# Designing a minibinder against a Corynebacterium Asp23 family protein

The site posed a problem of mixed chemistry. Aromatic and aliphatic side chains lay beside arginines, aspartates and a glutamine, so a binder had to cover greasy surface without leaving polar groups buried and unpaired. The target was a Corynebacterium protein of the Asp23 family, and the starting design was a 67-residue minibinder.

Target sequence: MAAFSVTQDAAEAIRDVALSVDGVAGVSGGRMGQAFLRVSGAMIEGIQLIDDTVPHLALHLTYDLSSRRQIPAIVTDVRSAVLALPAFAELALGSNADSDSGAGSDSGSSAGSEPRIDVVFDDAA

Starting binder sequence: SRRVRFRATLDGETIEVEAPEVLPDVYEVEFVMSDGTPERAYAWADGESYDLAELAHNRPVTAERLD

Predicted starting complex, target first:
């Protein structure tokens, strides 16, 4: 598989649903500045493409100190919200749907290529 | 700023640390693990004890205020 890419709409949907979860104060660029995703015409903060051959993303967030929620509970809520997005499920098909014909790689949705999302809190506000 | 001493237990490892208040009744607890890795958590009161929210490992830990 040569490449995997995320559309701007999918990236924004993922970011926005994560921001809607109680306990999330914002996105984060990552402790090493690694959580930026270049999409067509934009740069989306908070998303790190882990491996450009599979739909595996890390979402870097800023913890809301005033929420006083346990981080594992927030992580569970964020993961559930992202996994429920049609735009996220379509990441496994993104190279077929959003890439040039025949140019992208496709790992098939049912063959162990389900999209993955890791959630990392590496700052607090 | 107000500072409070904690005894925190993280994955079976116990540390004592003085933590500054960063919001009303919320304390920033910095850990240095036995392998030298710096970590950060935030503590707040939960009834008569303290909860911790550890950033690096995304797991609950426990704390006891010492003073």
């Amino acid at each position: 598989m040569a490449a995997f890419s995320v559309t701007q709409d999918a990236a924004e949907a993922i970011r926005d649903v994560a921001l809607s979860v109680d306990g999330v104060a914002g996105v984060s660029g990552g402790r090493m500045g690694q959580a930026f995703l270049r999409v067509s015409g934009a740069m989306i903060e908070g998303i790190q493409l882990i491996d450009d051959t599979v739909p595996h993303l890390a979402l870097h967030l800023t913890y809301d100190l005033s929420s006083r929620r346990q981080i594992p509970a927030i992580v569970t809520d964020v993961r559930s919200a992202v996994l429920a997005l049609p735009a996220f499920a379509e990441l496994a098909l993104g190279s077929n749907a959003d890439s040039d014909s025949g140019a992208g790689s496709d790992s098939g949705s049912s063959a162990g290529s389900e999209p993955r999302i890791d959630v990392v809190f590496d700052d607090a506000a | 700023s107000r500072r409070v001493r904690f005894r925190a237990t993280l994955d079976g490892e116990t540390i004592e640390v003085e933590a500054p208040e960063v919001l009303p009744d919320v304390y920033e607890v910095e850990f240095v693990m036995s392998d030298g890795t710096p970590e950060r958590a935030y503590a707040w009161a939960d009834g008569e004890s303290y909860d911790l929210a550890e950033l690096a490992h995304n797991r609950p830990v426990t704390a006891e205020r010492l003073d």

Every structure and outcome here was a computer prediction, and none was measured in a laboratory. Each variant was made from the baseline, meaning the best design up to that point, and compared with it. All swaps were in the binder.

## E39→L and A53→M

Together, E39→L and A53→M were predicted to leave binding about the same. A53 had rested against the target's Y63 and I71, whereas methionine reached Q70, I71 and P72, possibly an even trade. Position 39 lost only a faint contact with target R31.

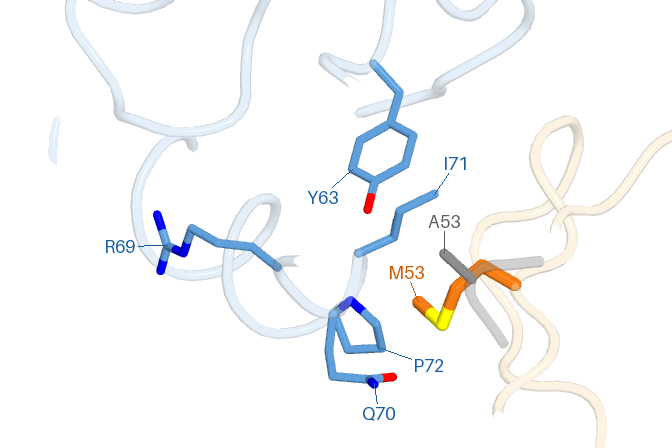
The A53→M swap, with the old side chain gray, the new one orange, and target Y63, R69, Q70, I71 and P72 blue. Each close-up shows one of several predicted models, with close polar atoms joined by dashes; the text goes by what most predictions agree on, which may be fewer bonds.

## W44→F and E54→S

The pair W44→F and E54→S was computed to be roughly neutral. Phenylalanine lay against target R68 as tryptophan had, suggesting that a smaller ring could serve in this setting. Serine, like glutamate, only grazed target I71.

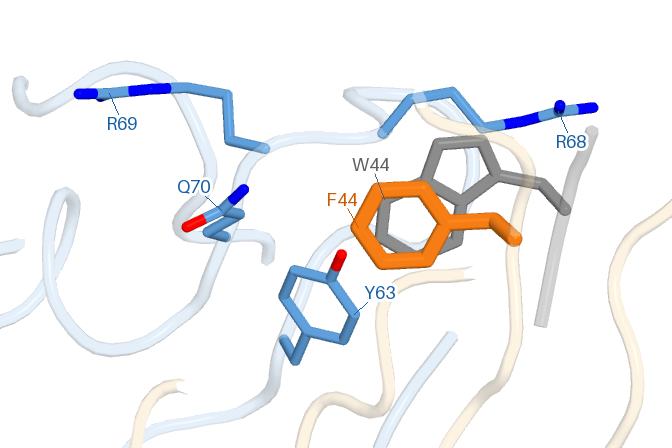
W44→F beside target Y63, R68, R69 and Q70.

## H57→S

Predicted binding hardly changed with H57→S. Neither residue held a lasting contact with the target from this loop position, and the starting design remained the baseline.

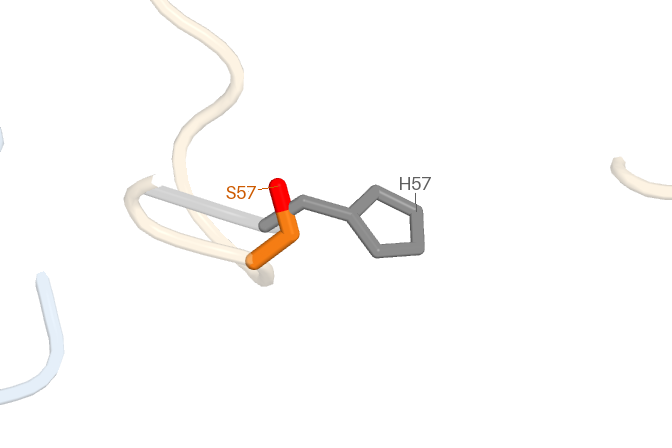
H57→S, with no target residue near enough to draw.

## D51→I and N58→I

The variant with D51→I and N58→I was predicted to bind worse. N58 had sat against the target's helical I71 and V75, while D51 had skimmed Q70. The new complex could not be placed reliably, leaving it unclear which polar residue was missed.

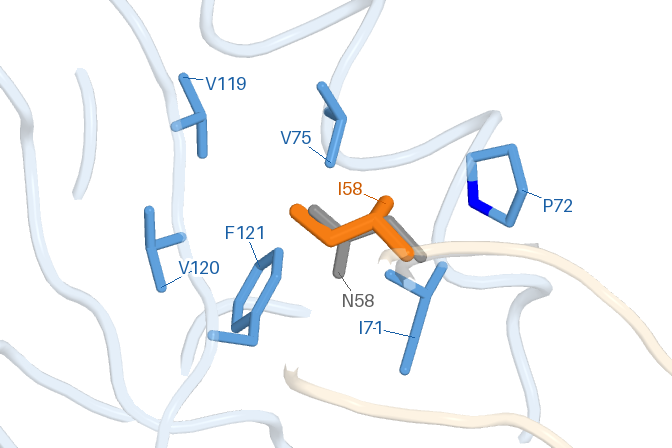
N58→I with target I71, P72, V75, V119, V120 and F121.

## L10→I and L23→Y

Swapping L10→I and L23→Y was predicted to boost binding. Tyrosine kept leucine's contact with target L65 and extended to S66, and the binder's Y42 gained contact with target Y63. A ring bearing a hydroxyl plausibly suited this partly polar loop. Position 10 stayed off the interface, although an effect through the fold could not be excluded. Both swaps entered the baseline.

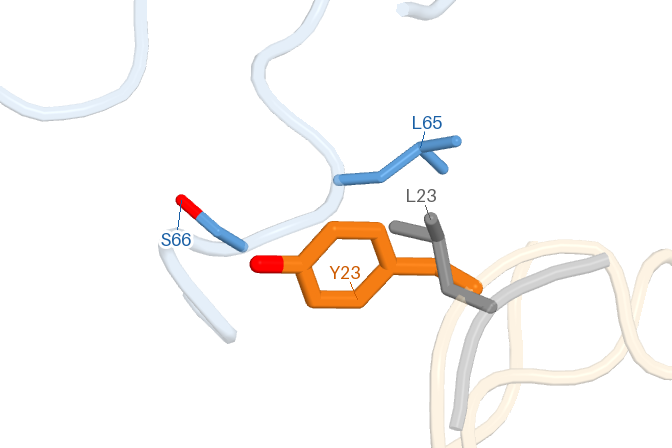
L23→Y next to target L65 and S66.

## D51→N and A56→G

With D51→N and A56→G, the design was predicted to bind far better. A56 had only brushed target R31 and F121, but glycine formed a hydrogen bond between its backbone and that of F121. Glycine's wider range of backbone angles may have let the loop meet the target strand. Position 51 shed its charge and kept a marginal contact with target Q70. Both swaps were carried forward, their separate shares unknown.

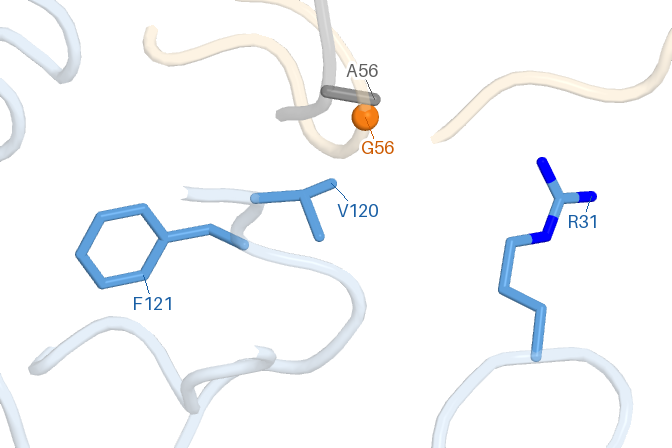
A56→G near target R31, V120 and F121.

## R59→D

On its own, R59→D was computed to be strongly unfavorable. Both residues made only glancing contact with target P72, so the contacts did not explain the loss. Reversing the charge may have disturbed the binder's loop.

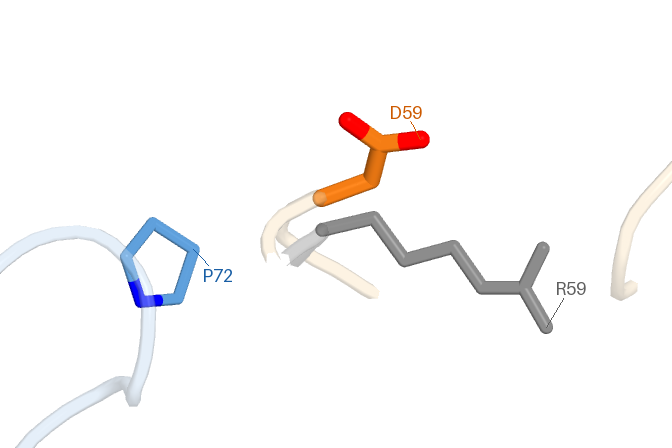
R59→D beside target P72.

## Y23→W and E54→Q

Y23→W combined with E54→Q was predicted to diminish binding. Tryptophan covered target L65 and S66 just as tyrosine had, and position 54 stayed at the fringe of target I71. The larger ring found no new partner, but the contacts gave no reason for the decline.

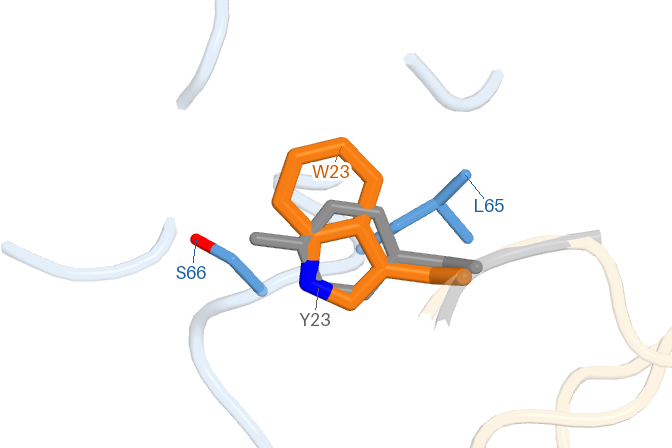
Y23→W with target L65 and S66.

## V26→W and W44→Q

A variant carrying V26→W and W44→Q was predicted to bind far worse, and it yielded no trustworthy bound arrangement. In the baseline, W44 spanned target R68, R69 and Q70, while V26 lightly touched L65 and R68. Removing the broad ring, crowding position 26, or both could have spoiled the fit to this target loop.

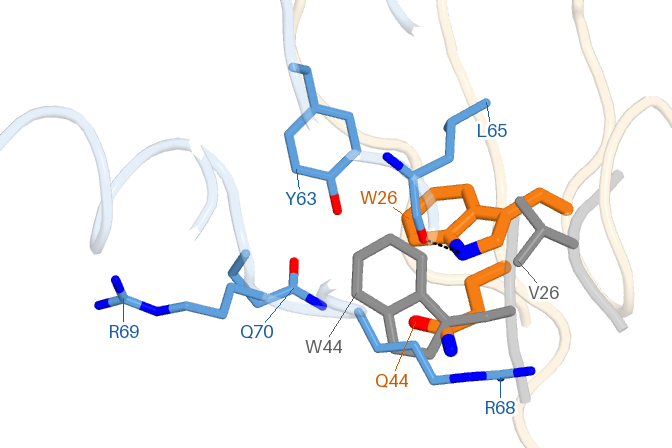
W44→Q and V26→W among target Y63, L65, R68, R69 and Q70.

## Y23→E and V29→L

The swaps Y23→E and V29→L were predicted to diminish binding sharply. Glutamate still met target L65 but lost S66, and a carboxylate was probably a poor neighbor for that leucine. Position 29 had no persistent target contact in either form, though it might have affected the fold.

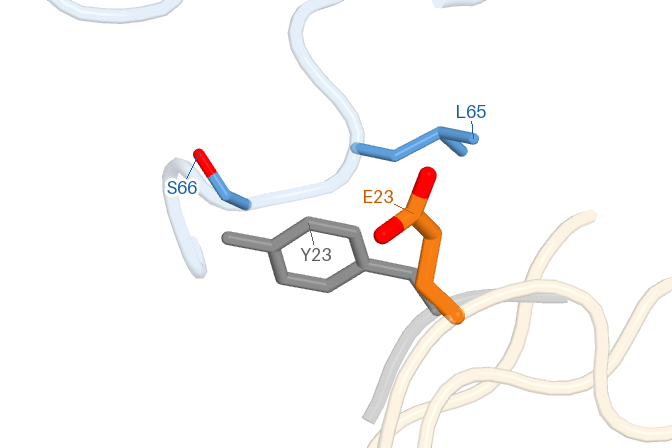
Y23→E alongside target L65 and S66.

## R40→A and L55→V

R40→A with L55→V was computed to be highly unfavorable. Alanine abolished the salt bridge to target D123. Position 55 moved from target F121 and D123 to D122 and D123, exchanging a hydrophobic partner for an acidic one. Either change could have been costly, and a new hydrogen bond from binder N58 to the backbone of target V119 did not compensate.

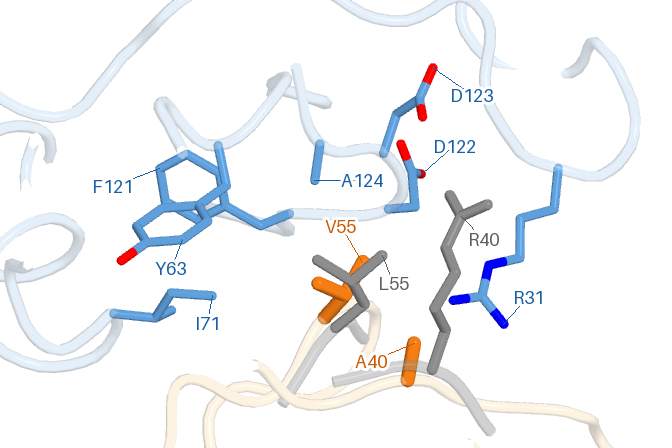
L55→V and R40→A with target residues including F121, D122, D123 and A124.

## Y23→R and W44→Y

The design bearing Y23→R and W44→Y was predicted to bind worse. Arginine retained target L65 but not S66. Tyrosine at 44 stayed against target R68 and hydrogen-bonded to the backbone of Q70, yet gave up tryptophan's packing with R69 and Q70. Reduced coverage of the loop may have outweighed the new bond.

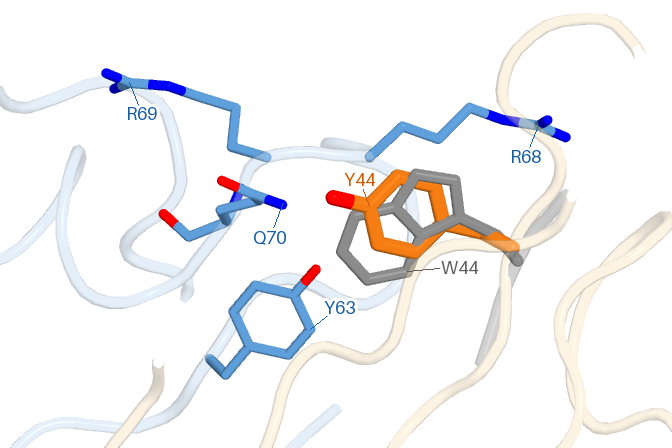
W44→Y near target Y63, R68, R69 and Q70.

## N51→D and V61→A

Making N51→D and V61→A together was computed to be unfavorable. The backbone hydrogen bond between V61 and target Q70 disappeared, as did the contact of binder W44 with Q70. Aspartate also returned a charge to the edge of that glutamine. The damage appeared to center on Q70, but neither swap could be singled out.

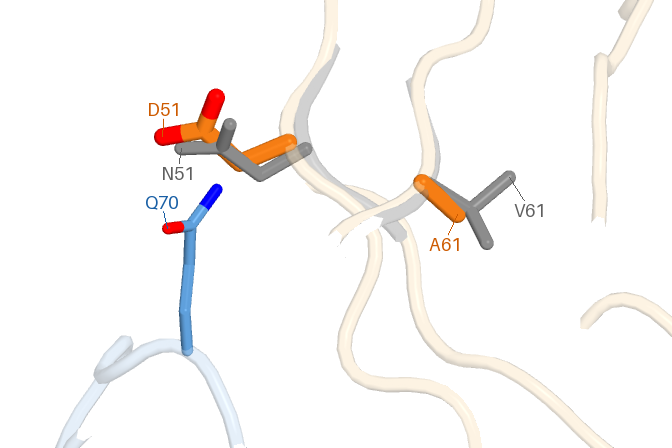
N51→D and V61→A with target Q70.

## A53→L and H57→G

A53→L plus H57→G was predicted to diminish binding greatly, and no dependable complex emerged. A53 had nestled against target Y63 and I71, with H57 just reaching I71. Because methionine at 53 and serine at 57 had been tolerated earlier, size alone was a weak explanation. Leucine's branching or a loop loosened by glycine remained possible causes.

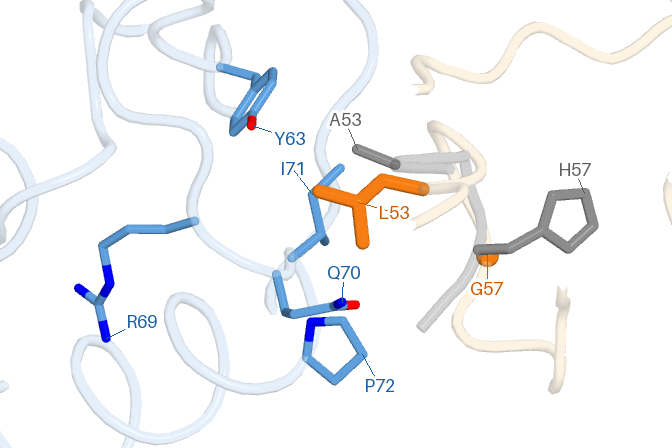
A53→L and H57→G beside target Y63, R69, Q70, I71 and P72.

## V26→I

The single swap V26→I gave a variant predicted to bind far worse. Isoleucine turned valine's faint contacts with target L65 and R68 into fuller packing. More contact was evidently no benefit here, perhaps because the extra methyl group kept neighboring residues from seating well.

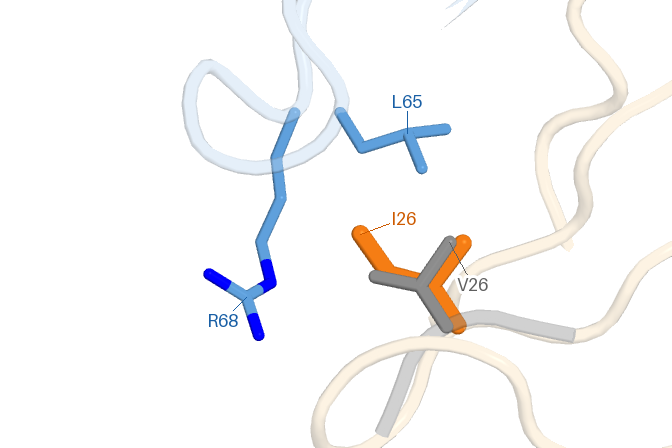
V26→I next to target L65 and R68.

## L52→I and N58→L

In combination, L52→I and N58→L were computed to be very unfavorable. Position 52 went from grazing target Q70 to making a backbone hydrogen bond with it, but binder W44 lost its hold on Q70. Leucine at 58 also left target P72 and V75, where asparagine had rested. As with isoleucine earlier, a greasy residue may have failed to preserve the loop's shape.

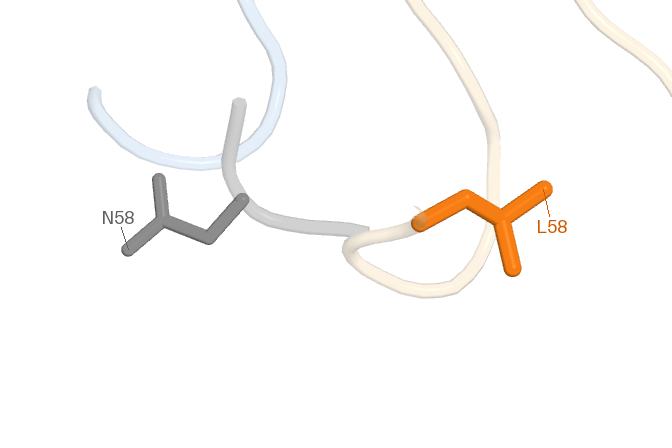
N58→L, with the old binder overlaid on the new pose and no target residue close enough to draw.

## P60→A

P60→A alone was predicted to boost binding. Proline had only skirted target Q70 and P72, whereas alanine settled against Q70. Releasing the constraint of the proline ring probably allowed the loop a closer fit. This swap joined the baseline.

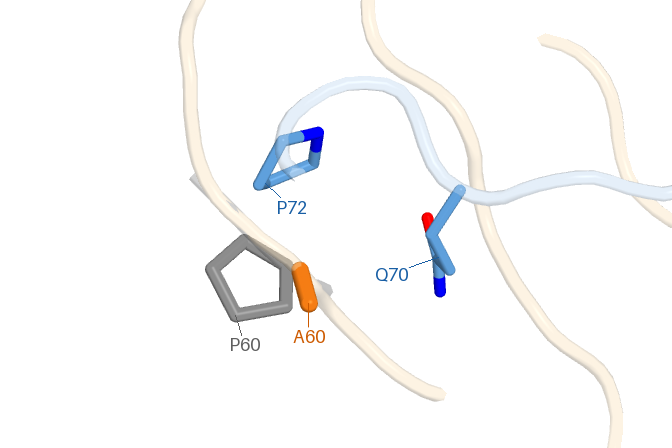
P60→A with target Q70 and P72.

## R59→L

The R59→L variant was predicted to bind much worse. Leucine lost a slight contact with target Q70 and kept one with P72. Elsewhere, binder E39 gained a salt bridge to target R31, and binder R40 and N58 gained hydrogen bonds to the target backbone at D122 and V119. These contacts did not account for the outcome. Taken with the aspartate result, it suggested that arginine mattered through its charge or a structural role.

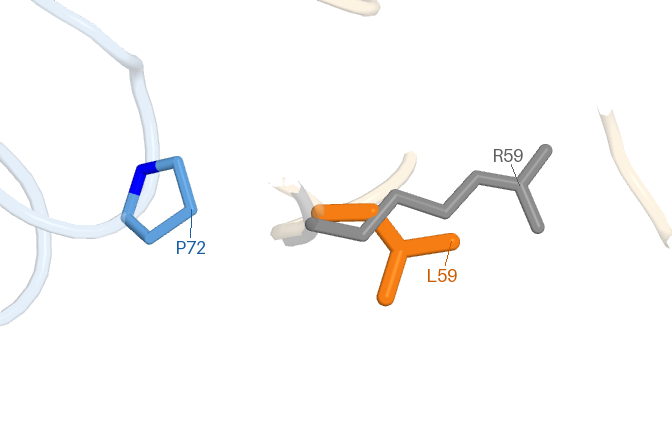
R59→L near target P72.

## E54→G

E54→G was computed to be strongly unfavorable. The faint contact with target I71 persisted, and binder E39, R40 and Y42 even gained contacts with target R31, D122 and Y63, respectively, so the interface offered no explanation. Since serine had been tolerated, glycine's poor fit to a strand seemed a likelier cause than the lost charge.

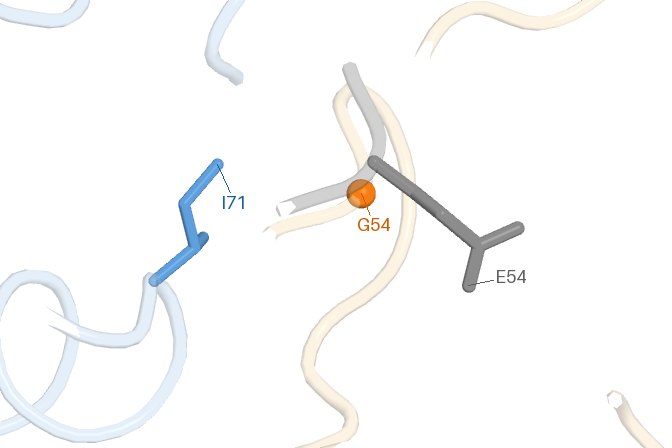
E54→G beside target I71.

## The resulting design

The best design was the baseline reached with P60→A, which also carried L10→I, L23→Y, D51→N and A56→G. It was predicted to bind far better than the start, and its interface was modelled with confidence.

Final binder sequence: SRRVRFRATIDGETIEVEAPEVYPDVYEVEFVMSDGTPERAYAWADGESYNLAELGHNRAVTAERLD

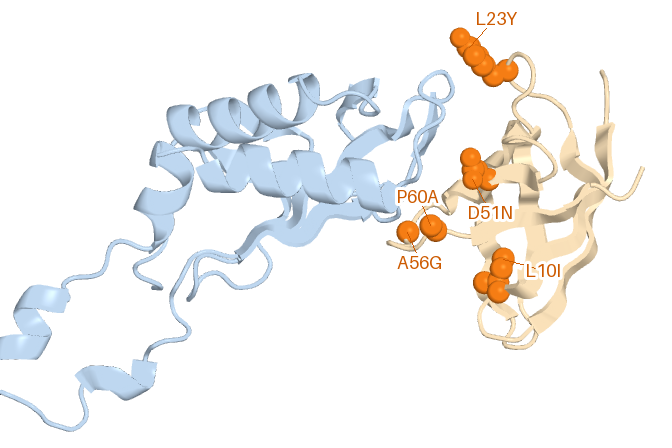
The whole final complex, with the target pale blue, the binder pale orange, and side chains that differ from the start as orange spheres.

## What the predictions favored

Along the target loop from L65 to Q70, the predictions favored aromatic cover. Binder Y23 lay on target L65 and S66, binder Y42 on L65 and A124, and binder W44 across R68, R69 and Q70, although phenylalanine had sufficed at 44 early on. Binder N51 and A60 also met target Q70, while binder P24 and V61 made backbone hydrogen bonds to target R68 and Q70, respectively.

Toward the target's C-terminus, the favored arrangement paired binder R40 with the charge of target D123, set a leucine at binder position 55 against target F121, and used a glycine at 56 to bond with the F121 backbone. Near the target helix, binder A53 fitted against target Y63 and I71, and the polar binder N58 against target V75. Many of these preferences rested on paired swaps and were therefore tentative.

The clearest things to avoid came from single swaps in the binder: enlarging V26, replacing R59 with an acidic or greasy residue, and putting glycine into the strand at 54. Paired swaps also cast doubt on charged residues at 23, a non-aromatic residue at 44, hydrophobic residues at 58, and shorter side chains at 40, 55 and 61. Overall, the predictions favored aromatic side chains over the target loop and small residues at binder positions 56 and 60, where a close approach appeared to matter more than added bulk.